# Side-chain substitutions in a minibinder for a DUF4269 domain-containing protein

The target is a DUF4269 domain-containing protein.

Target sequence: MVAIFSNWRIVRELSDLKIFLVLQEFEPVLTGTIPLDIAITSSDLDISCAIKNHDEFKQKLFEHYKEQLQFSCRTKSRFEETASICSFKGQNFEIEIFGQNLRVAEQNAYRHMIIEHKILQENDEKFRRDIIKLKERGLKTEPAFAKLLGLEGNPYQALLDYKANLF

Starting binder sequence: MKKKEKKLRKQLRREIYFFFISLPLQNSEEAQELPEEFVELVENGGSSRQLRSAMNKFYKKFGKKDKISRKLFKIIMKKIKKLE

In silico complex, binder last:
Amino acid sequence: MVAIFSNWRIVRELSDLKIFLVLQEFEPVLTGTIPLDIAITSSDLDISCAIKNHDEFKQKLFEHYKEQLQFSCRTKSRFEETASICSFKGQNFEIEIFGQNLRVAEQNAYRHMIIEHKILQENDEKFRRDIIKLKERGLKTEPAFAKLLGLEGNPYQALLDYKANLF
Amino acid sequence: MKKKEKKLRKQLRREIYFFFISLPLQNSEEAQELPEEFVELVENGGSSRQLRSAMNKFYKKFGKKDKISRKLFKIIMKKIKKLE
Repeated sequence: MVAIFSNWRIVRELSDLKIFLVLQEFEPVLTGTIPLDIAITSSDLDISCAIKNHDEFKQKLFEHYKEQLQFSCRTKSRFEETASICSFKGQNFEIEIFGQNLRVAEQNAYRHMIIEHKILQENDEKFRRDIIKLKERGLKTEPAFAKLLGLEGNPYQALLDYKANLF
Repeated sequence: MKKKEKKLRKQLRREIYFFFISLPLQNSEEAQELPEEFVELVENGGSSRQLRSAMNKFYKKFGKKDKISRKLFKIIMKKIKKLE
């Protein structure tokens, strides 16, 4: 019931906001914990996009979503990684939209999601519940997975290395 | 057996939703409004034959042909076969 309700409310909210229509040129993909069925109450709807021009991307989102509650859109550069992050509060969910100059399948958010999905497939319902419990206690998703798997080091890189053969 | 089937159907439901939610082709308006009939099959115990037919139809229309999408589709079809 909860998983079913959550999935179709998500589809309806994204449709009402016209998220995929507005973003159709940017290869939009729903990523994060909601597609994995490990979301907690505070989880966002995360959309990953492939973009070439950050100003054009931000302008498009501003034009369509500027009136949404808590609308914010910014570009960050750190080392060689430039990303645009746009967020606002929807009717039922907080929406976060990420844009990077990478195909979405090459973005870490997508790669982590695929790896985490595979790990959840290989484990039982107790593993899934334990991930959710760790997240409810404040851990981020990748640290929670790395902890239950006994992986050492940077959890974001450790998970990529753990299932490198998926790619 | 009944408990085993319930567990398999829960896993299958997650696989199917993950597959359709994570596809870039979902960003078309048609993909975002999955047919109510397919949803009913997934949620309410559609037969192996019905689920296989629905998955083939939707994969043909919306599926990407990349390595990840093909692997996910194969996993789903194998799980559907276990309902037989």

All structures and effects on binding described here are computed predictions, presumably reasonable estimates, and none has been measured.

## The first helix and neighboring contacts

The first variant is Glu15Leu/Glu43Tyr. Binder Glu15, in helix 1, hydrogen-bonds to target His117 and Gln121, while binder Glu43, in helix 2, lies against target Ile4. The variant shows poorer predicted binding than the parent sequence, meaning the best design so far, which stays until outranked. Tyr43 still meets target Ile4, but Leu15 only rests against target Gln121. Leucine cannot hydrogen-bond through its side chain, which may contribute.

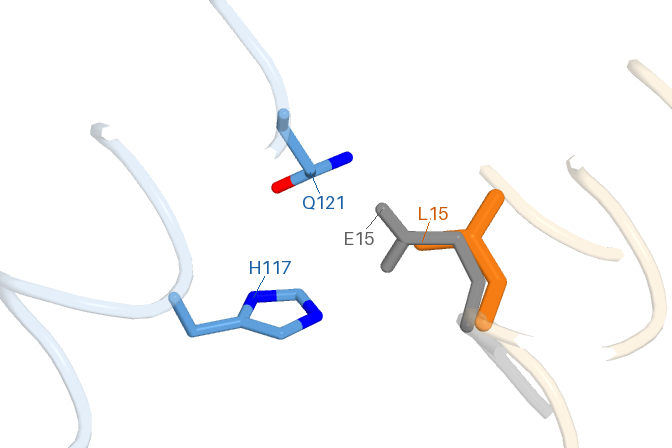
Glu15Leu near target His117 and Gln121, with the old side chain gray, the new one orange and target residues blue. The close-ups each come from a single predicted structure, whose polar contacts are dashed; only those that persist from model to model count as bonds in the text.

Glu15His/Val39Tyr changes the same glutamate along with a helix 2 valine that touches target Trp8. The pair likely disfavors complex formation strongly. Yet His15 preserves the hydrogen bonds, and Tyr39 reaches target Ile4, Phe5 and Trp8. These contacts do not explain the loss, though the missing negative charge might matter.

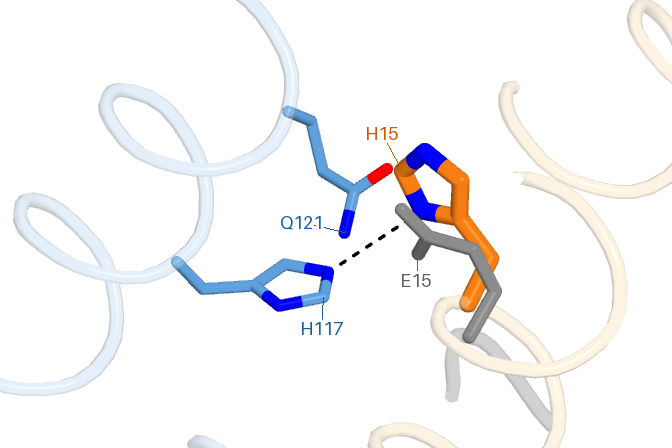
Glu15His beside target His117 and Gln121.

Glu15Lys/Tyr17Phe/Val39Ile revisits both positions and removes the hydroxyl from binder Tyr17, which contacts target Asn7 and hydrogen-bonds to target Trp8. Compared with the parent sequence, it produces much looser predicted binding. No reliable complex emerges, so the charge reversal, lost hydroxyl and larger branched side chain cannot be judged separately.

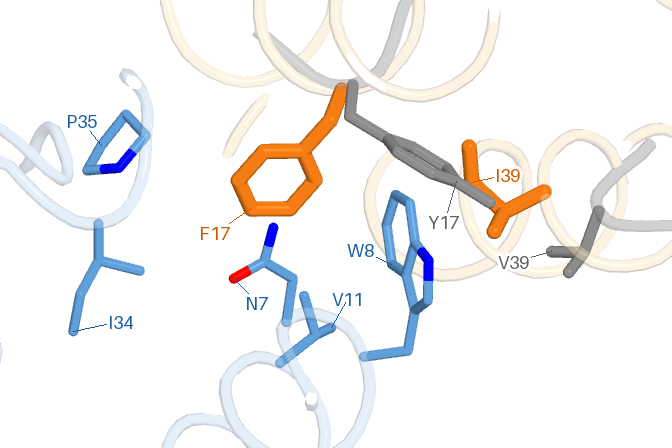
Tyr17Phe and Val39Ile with target Asn7, Trp8, Val11, Ile34 and Pro35.

In Asn27Leu/Lys67Phe/Ile68Ala, binder loop residue Asn27 originally grazes target Gln24. In helix 4, Lys67 skims the target's C-terminus and Ile68 rests on target Ile114. This variant shows poorer predicted binding. The binder shifts and Leu27 finds target Phe20, but neither Phe67 nor Ala68 holds a contact. Alanine may be too short to cover target Ile114.

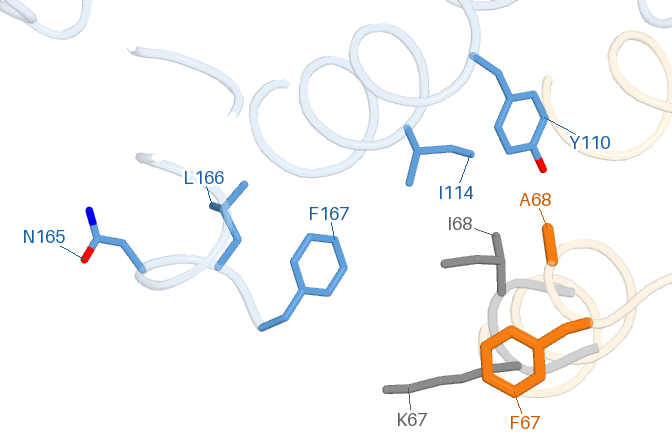
Ile68Ala and Lys67Phe near target Tyr110, Ile114 and residues 165–167.

Phe18Leu/Ile21Val shrinks two helix 1 side chains. Binder Phe18 sits among target Pro35, Leu36, Met113, Ile114 and His117, and binder Ile21 meets target Leu30 and Pro35. The pair likely disfavors complex formation strongly. The binder has no dependable placement, perhaps because the smaller residues underfill this largely nonpolar surface.

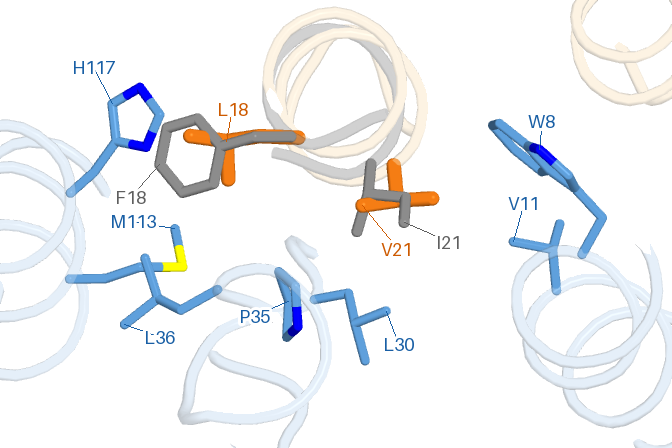
Phe18Leu and Ile21Val amid target Leu30, Pro35, Leu36, Met113 and His117.

## The rim and the patch around target Met113

Glu29Lys/Lys64Glu/Lys71Arg alters charged residues. Binder Glu29 touches target Leu21, loop residue Lys64 lies near the like-charged target Arg103, and Lys71 in helix 4 brushes target Asn165 and Leu166. Relative to the parent sequence, it produces roughly equivalent predicted binding and is not kept. Arg71 leans on target Leu166, while Lys29 and Glu64 make no lasting contact. These positions may matter little, or their effects may cancel.

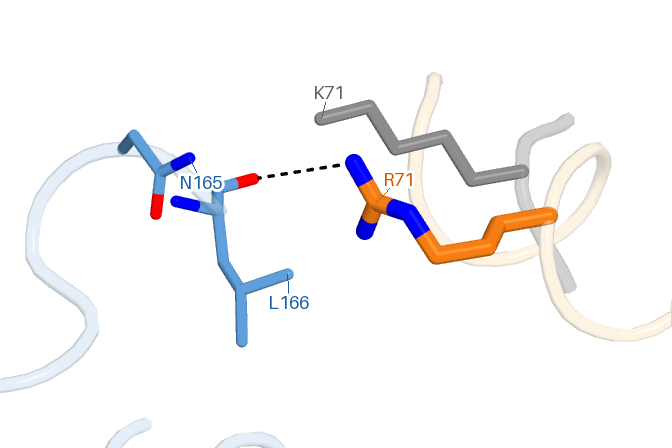
Lys71Arg beside target Asn165 and Leu166.

Glu15Thr/Ser22Asn/Ile68Phe replaces the binder's partners for target His117, Gln121 and Ile114, plus Ser22 in helix 1, which only skims target Val29, Leu30, Tyr110 and Met113. The variant shows much poorer predicted binding. In a shifted complex, Thr15 bonds to target Gln121 but not His117, Asn22 bonds to the target Leu30 backbone, and Phe68 covers target Tyr110 and Ile114. A polar amide may suit the greasy surroundings of position 22 poorly.

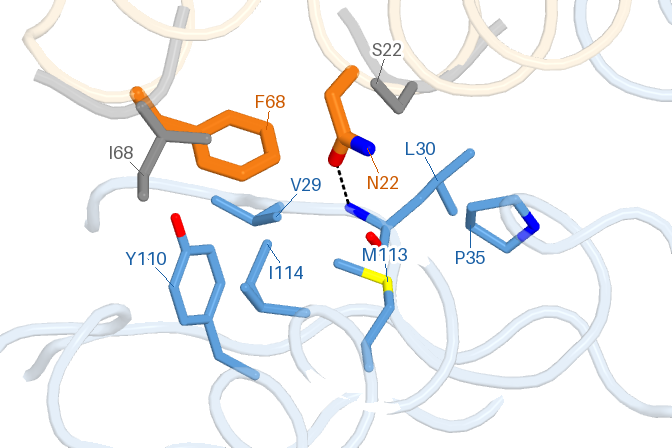
Ile68Phe and Ser22Asn near target Leu30, Tyr110, Met113 and Ile114, with the old binder laid onto the new pose.

Phe18Leu/Gln32Lys/Ile68Phe changes the ring beside target Met113, a helix 2 glutamine touching target Phe20, and the isoleucine on target Ile114. It likely disfavors complex formation strongly. No credible arrangement is found. Phe18Leu recurs from an earlier variant with the same result, making it the main suspect, although Ile68Phe has also accompanied a large loss.

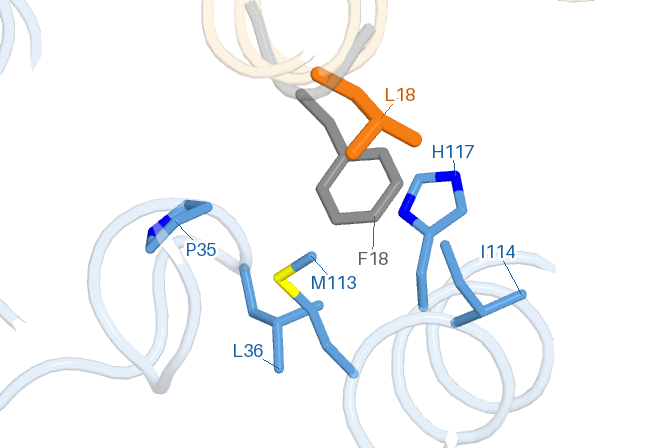
Phe18Leu among target Pro35, Leu36, Met113, Ile114 and His117.

Ser22Ile/Val39Trp/Lys71Leu replaces the serine skimming target Met113, the valine on target Trp8 and the lysine brushing target Leu166. Against the parent sequence, it produces tighter predicted binding and becomes the new parent. Ile22 nestles against target Pro35 and Met113, whereas Trp39 has no stable partner and Leu71 hardly reaches target Leu166. Nonpolar burial at position 22 is the most plausible source of the gain. Binder Glu15 lets go of target Gln121, so that bond appears dispensable.

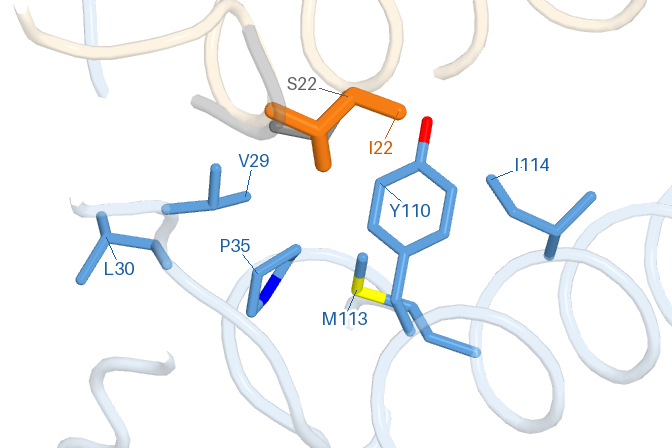
Ser22Ile with target Val29, Leu30, Pro35, Tyr110, Met113 and Ile114.

## The target's N-terminus

Gln32Glu/Trp39Leu changes two helix 2 residues that now lack persistent target contacts. The variant shows better predicted binding, and both substitutions carry forward. Glu32 meets target Val2 and Leu39 meets target Ile4. Together they appear to engage the target's nonpolar N-terminal segment, with leucine perhaps fitting more readily than the rigid indole.

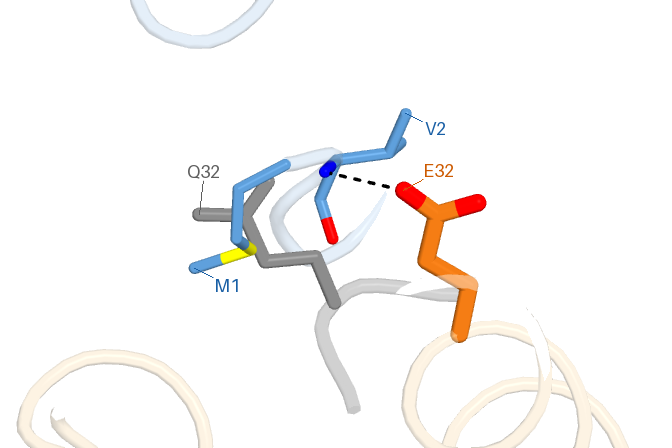
Gln32Glu near target Met1 and Val2, with the old binder laid onto the new pose.

Next comes Arg13Gln/Tyr17Arg/Glu29Asp. Binder Arg13 grazes target Ile4, and Glu29 now has no regular partner. Binder Tyr17 lies against target Ile4, Asn7 and Pro35, hydrogen-bonding to Asn7 and the Ile34 backbone. The combination likely favors complex formation and becomes the parent sequence. Arg17 bonds to the backbone of target Ala3 and Ile4 while resting against Ile4, and binder Ile21 and Leu39 gain contacts nearby. Its guanidinium, well suited to backbone carbonyls, probably secures this segment, since Gln13 and Asp29 hold no contact.

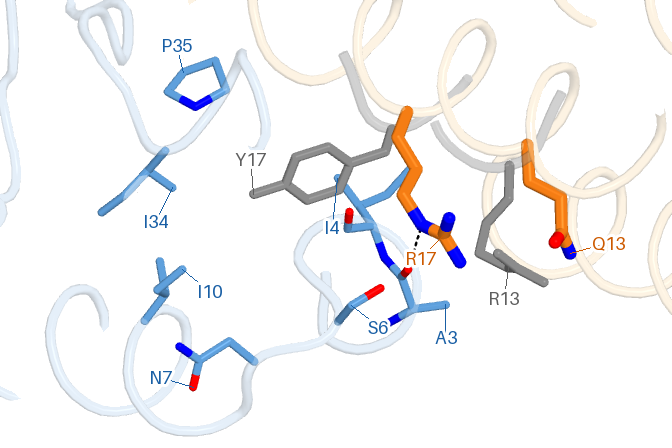
Tyr17Arg and Arg13Gln near target Ala3, Ile4, Asn7, Ile34 and Pro35.

## The loops and the first helix

In Phe20Ile/Leu23Tyr/Leu25Phe, binder Phe20 originally covers target Ile4, and loop residue Leu23 brushes target Pro28 and Val29. Binder Leu25 touches target Phe20 and Pro28, sharing a backbone hydrogen bond with the proline. Compared with the parent sequence, the variant produces much looser predicted binding. The binder moves, placing Ile20 on target Trp8, Phe25 on target Val11 and Tyr23 in a hydrogen bond with target Tyr110. These apparently cannot replace the lost loop bond and packing around target Ile4.

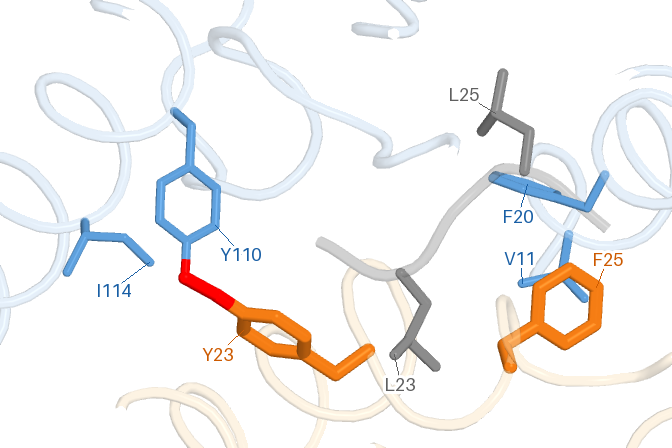
Leu25Phe and Leu23Tyr with target Val11, Phe20, Tyr110 and Ile114, the old binder laid onto the new pose.

Arg14Lys/Phe18Tyr/Leu23Glu alters binder Arg14, which forms salt bridges with target Asp37 and Glu125, along with the ring beside target Met113 and the leucine brushing target Val29. The variant shows much poorer predicted binding. It yields no trustworthy complex. Lysine may bridge the acids less well, or the nonpolar pocket may resist a hydroxyl.

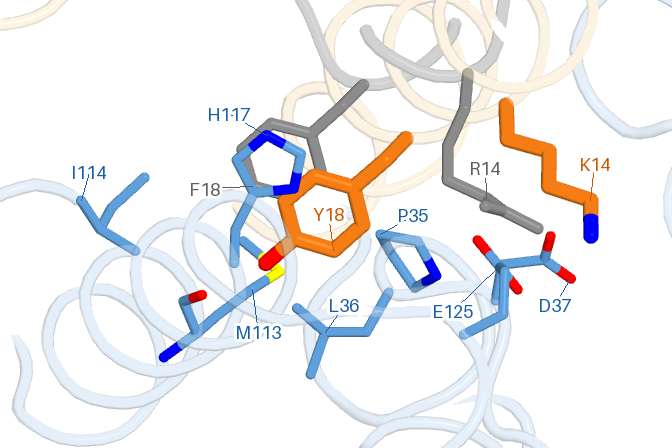
Phe18Tyr and Arg14Lys near target Asp37, Met113, His117 and Glu125, with the variant laid onto the earlier design's pose.

Ser28Val/Asp66Arg changes two binder loop residues with no sustained target contact. The pair likely disfavors complex formation strongly. Neither new residue engages the target, yet the binder shifts, and its Arg17, Phe20 and Ile21 lose their packing against target Ile4. The cause is unclear, but serine and aspartate often cap helices and may help shape the binder.

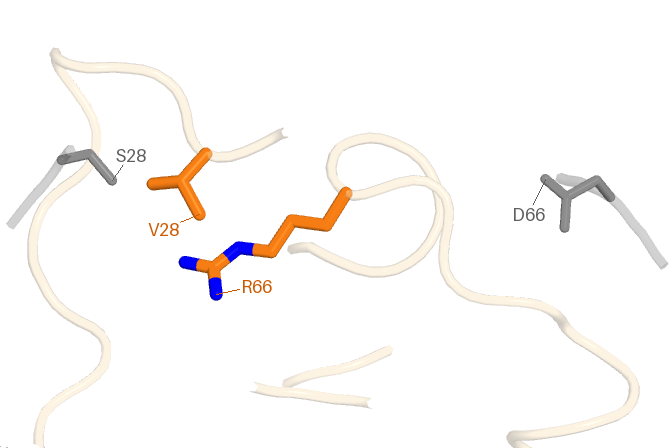
Ser28Val and Asp66Arg, with the old binder laid onto the new pose and no target residue close enough to draw.

## Packing along the binder's helices

Arg17His/Leu39Met/Leu71Tyr replaces two binder residues that engage target Ala3 and Ile4, and one that skims target Lys118 and Leu166. Relative to the parent sequence, it produces looser predicted binding. His17 touches target Ile4 and Phe5 without the backbone bonds, and Met39 retains only target Ala3. Tyr71 gains a hydrogen bond to target His117, seemingly too little to offset the weaker N-terminal hold.

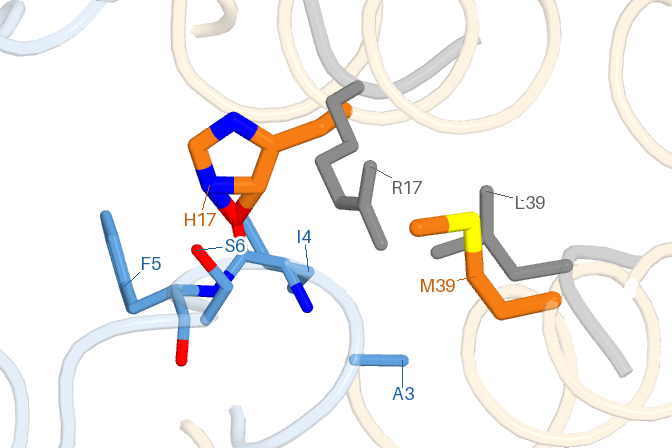
Arg17His and Leu39Met beside target Ala3, Ile4, Phe5 and Ser6.

Ile22Val/Leu25Ile/Ile75Arg changes the binder's partners for three target sites: Tyr110 and Met113, Phe20 and Pro28, and Lys118 and Gln121, respectively. The variant shows much poorer predicted binding. Val22 no longer reaches target Met113, and Ile25 disengages. Arg75 bonds to the target Gln121 backbone but brings positive charge close to target Lys118. Lost packing and repulsion could both contribute.

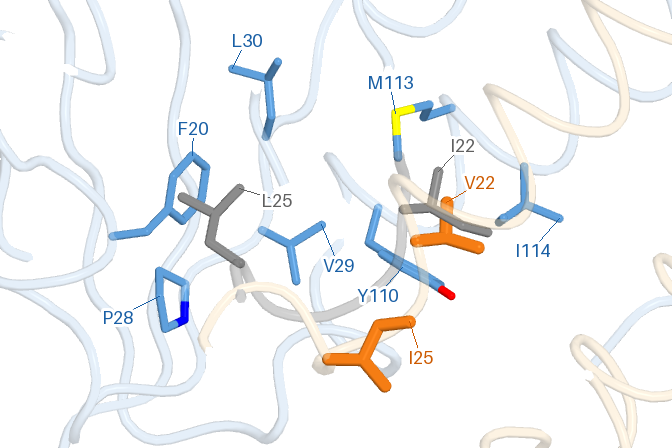
Ile22Val and Leu25Ile with target Phe20, Pro28, Tyr110 and Met113.

In Arg17Lys/Ile21Gln/Pro35Ala, all three original binder residues touch target Ile4. Arg17 also bonds to the target backbone, and Ile21 reaches target Phe5 and Pro35. The combination likely disfavors complex formation. Lys17 and Ala35 still meet target Ile4, but the backbone bonds vanish and the polar Gln21 leaves Ile4. Positive charge alone seems insufficient at position 17.

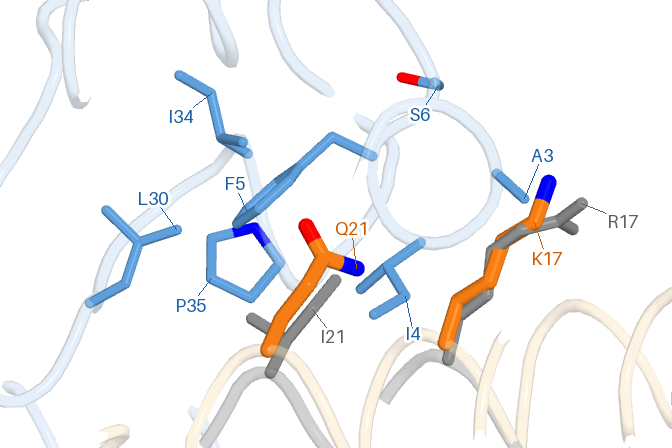
Ile21Gln and Arg17Lys near target Ala3, Ile4, Phe5 and Pro35.

Phe18His/Glu32Ala/Leu72Met replaces the ring beside target Met113, the glutamate now touching target Met1, and a helix 4 leucine grazing target His117. Against the parent sequence, it produces much looser predicted binding. The binder's position becomes uncertain. As with leucine and tyrosine, histidine may be an imperfect substitute in a pocket suited to a large, wholly nonpolar ring.

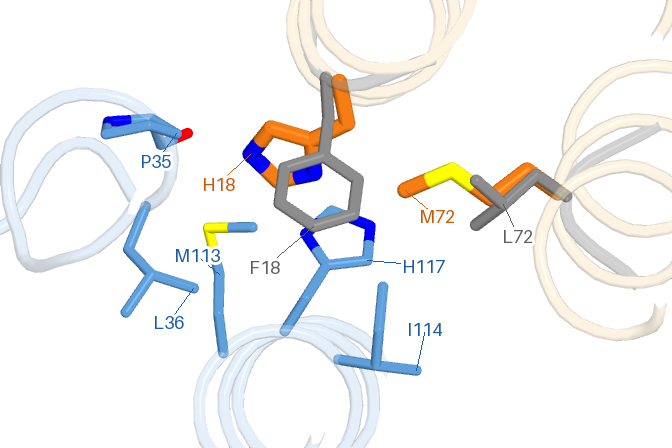
Phe18His and Leu72Met near target Pro35, Met113, Ile114 and His117, with the variant laid onto the earlier design's pose.

## The interface as a whole

The best design carries Arg13Gln/Tyr17Arg/Ser22Ile/Glu29Asp/Gln32Glu/Val39Leu/Lys71Leu. Its interface is modelled with confidence, and its predicted binding is far better than that of the starting design.

Final binder sequence: MKKKEKKLRKQLQREIRFFFIILPLQNSDEAEELPEEFLELVENGGSSRQLRSAMNKFYKKFGKKDKISRLLFKIIMKKIKKLE

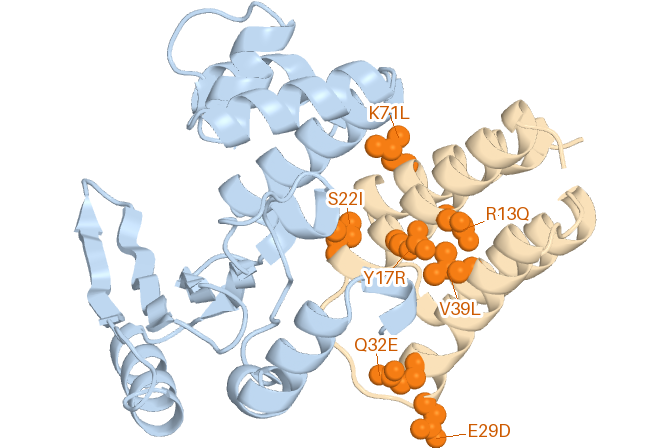
The final complex, with the target pale blue, the binder pale orange and side chains that differ from the start as orange spheres.

Because every variant combines substitutions, individual preferences remain inferences. The predictions favor a nonpolar core on binder helix 1: phenylalanine at 18 against target Pro35, Met113, Ile114 and His117, flanked by isoleucines at 21 and 22. Binder Phe20, Ile21 and Leu39 enclose target Ile4, while arginine at 17 bonds to the adjoining backbone. Binder Arg14 pairs with target Asp37 and Glu125, and Glu15 with target His117. At the edges, the favored design keeps Leu25 on target Pro28, Ile68 on target Ile114, and an uncharged Ile75 beside target Lys118.

The predictions argue against replacing binder Phe18 or Glu15, placing smaller or polar residues at 21 and 22, and loosening the hold on target Ile4. They also advise caution with loop residues that make no contact, since changing these can displace the whole binder.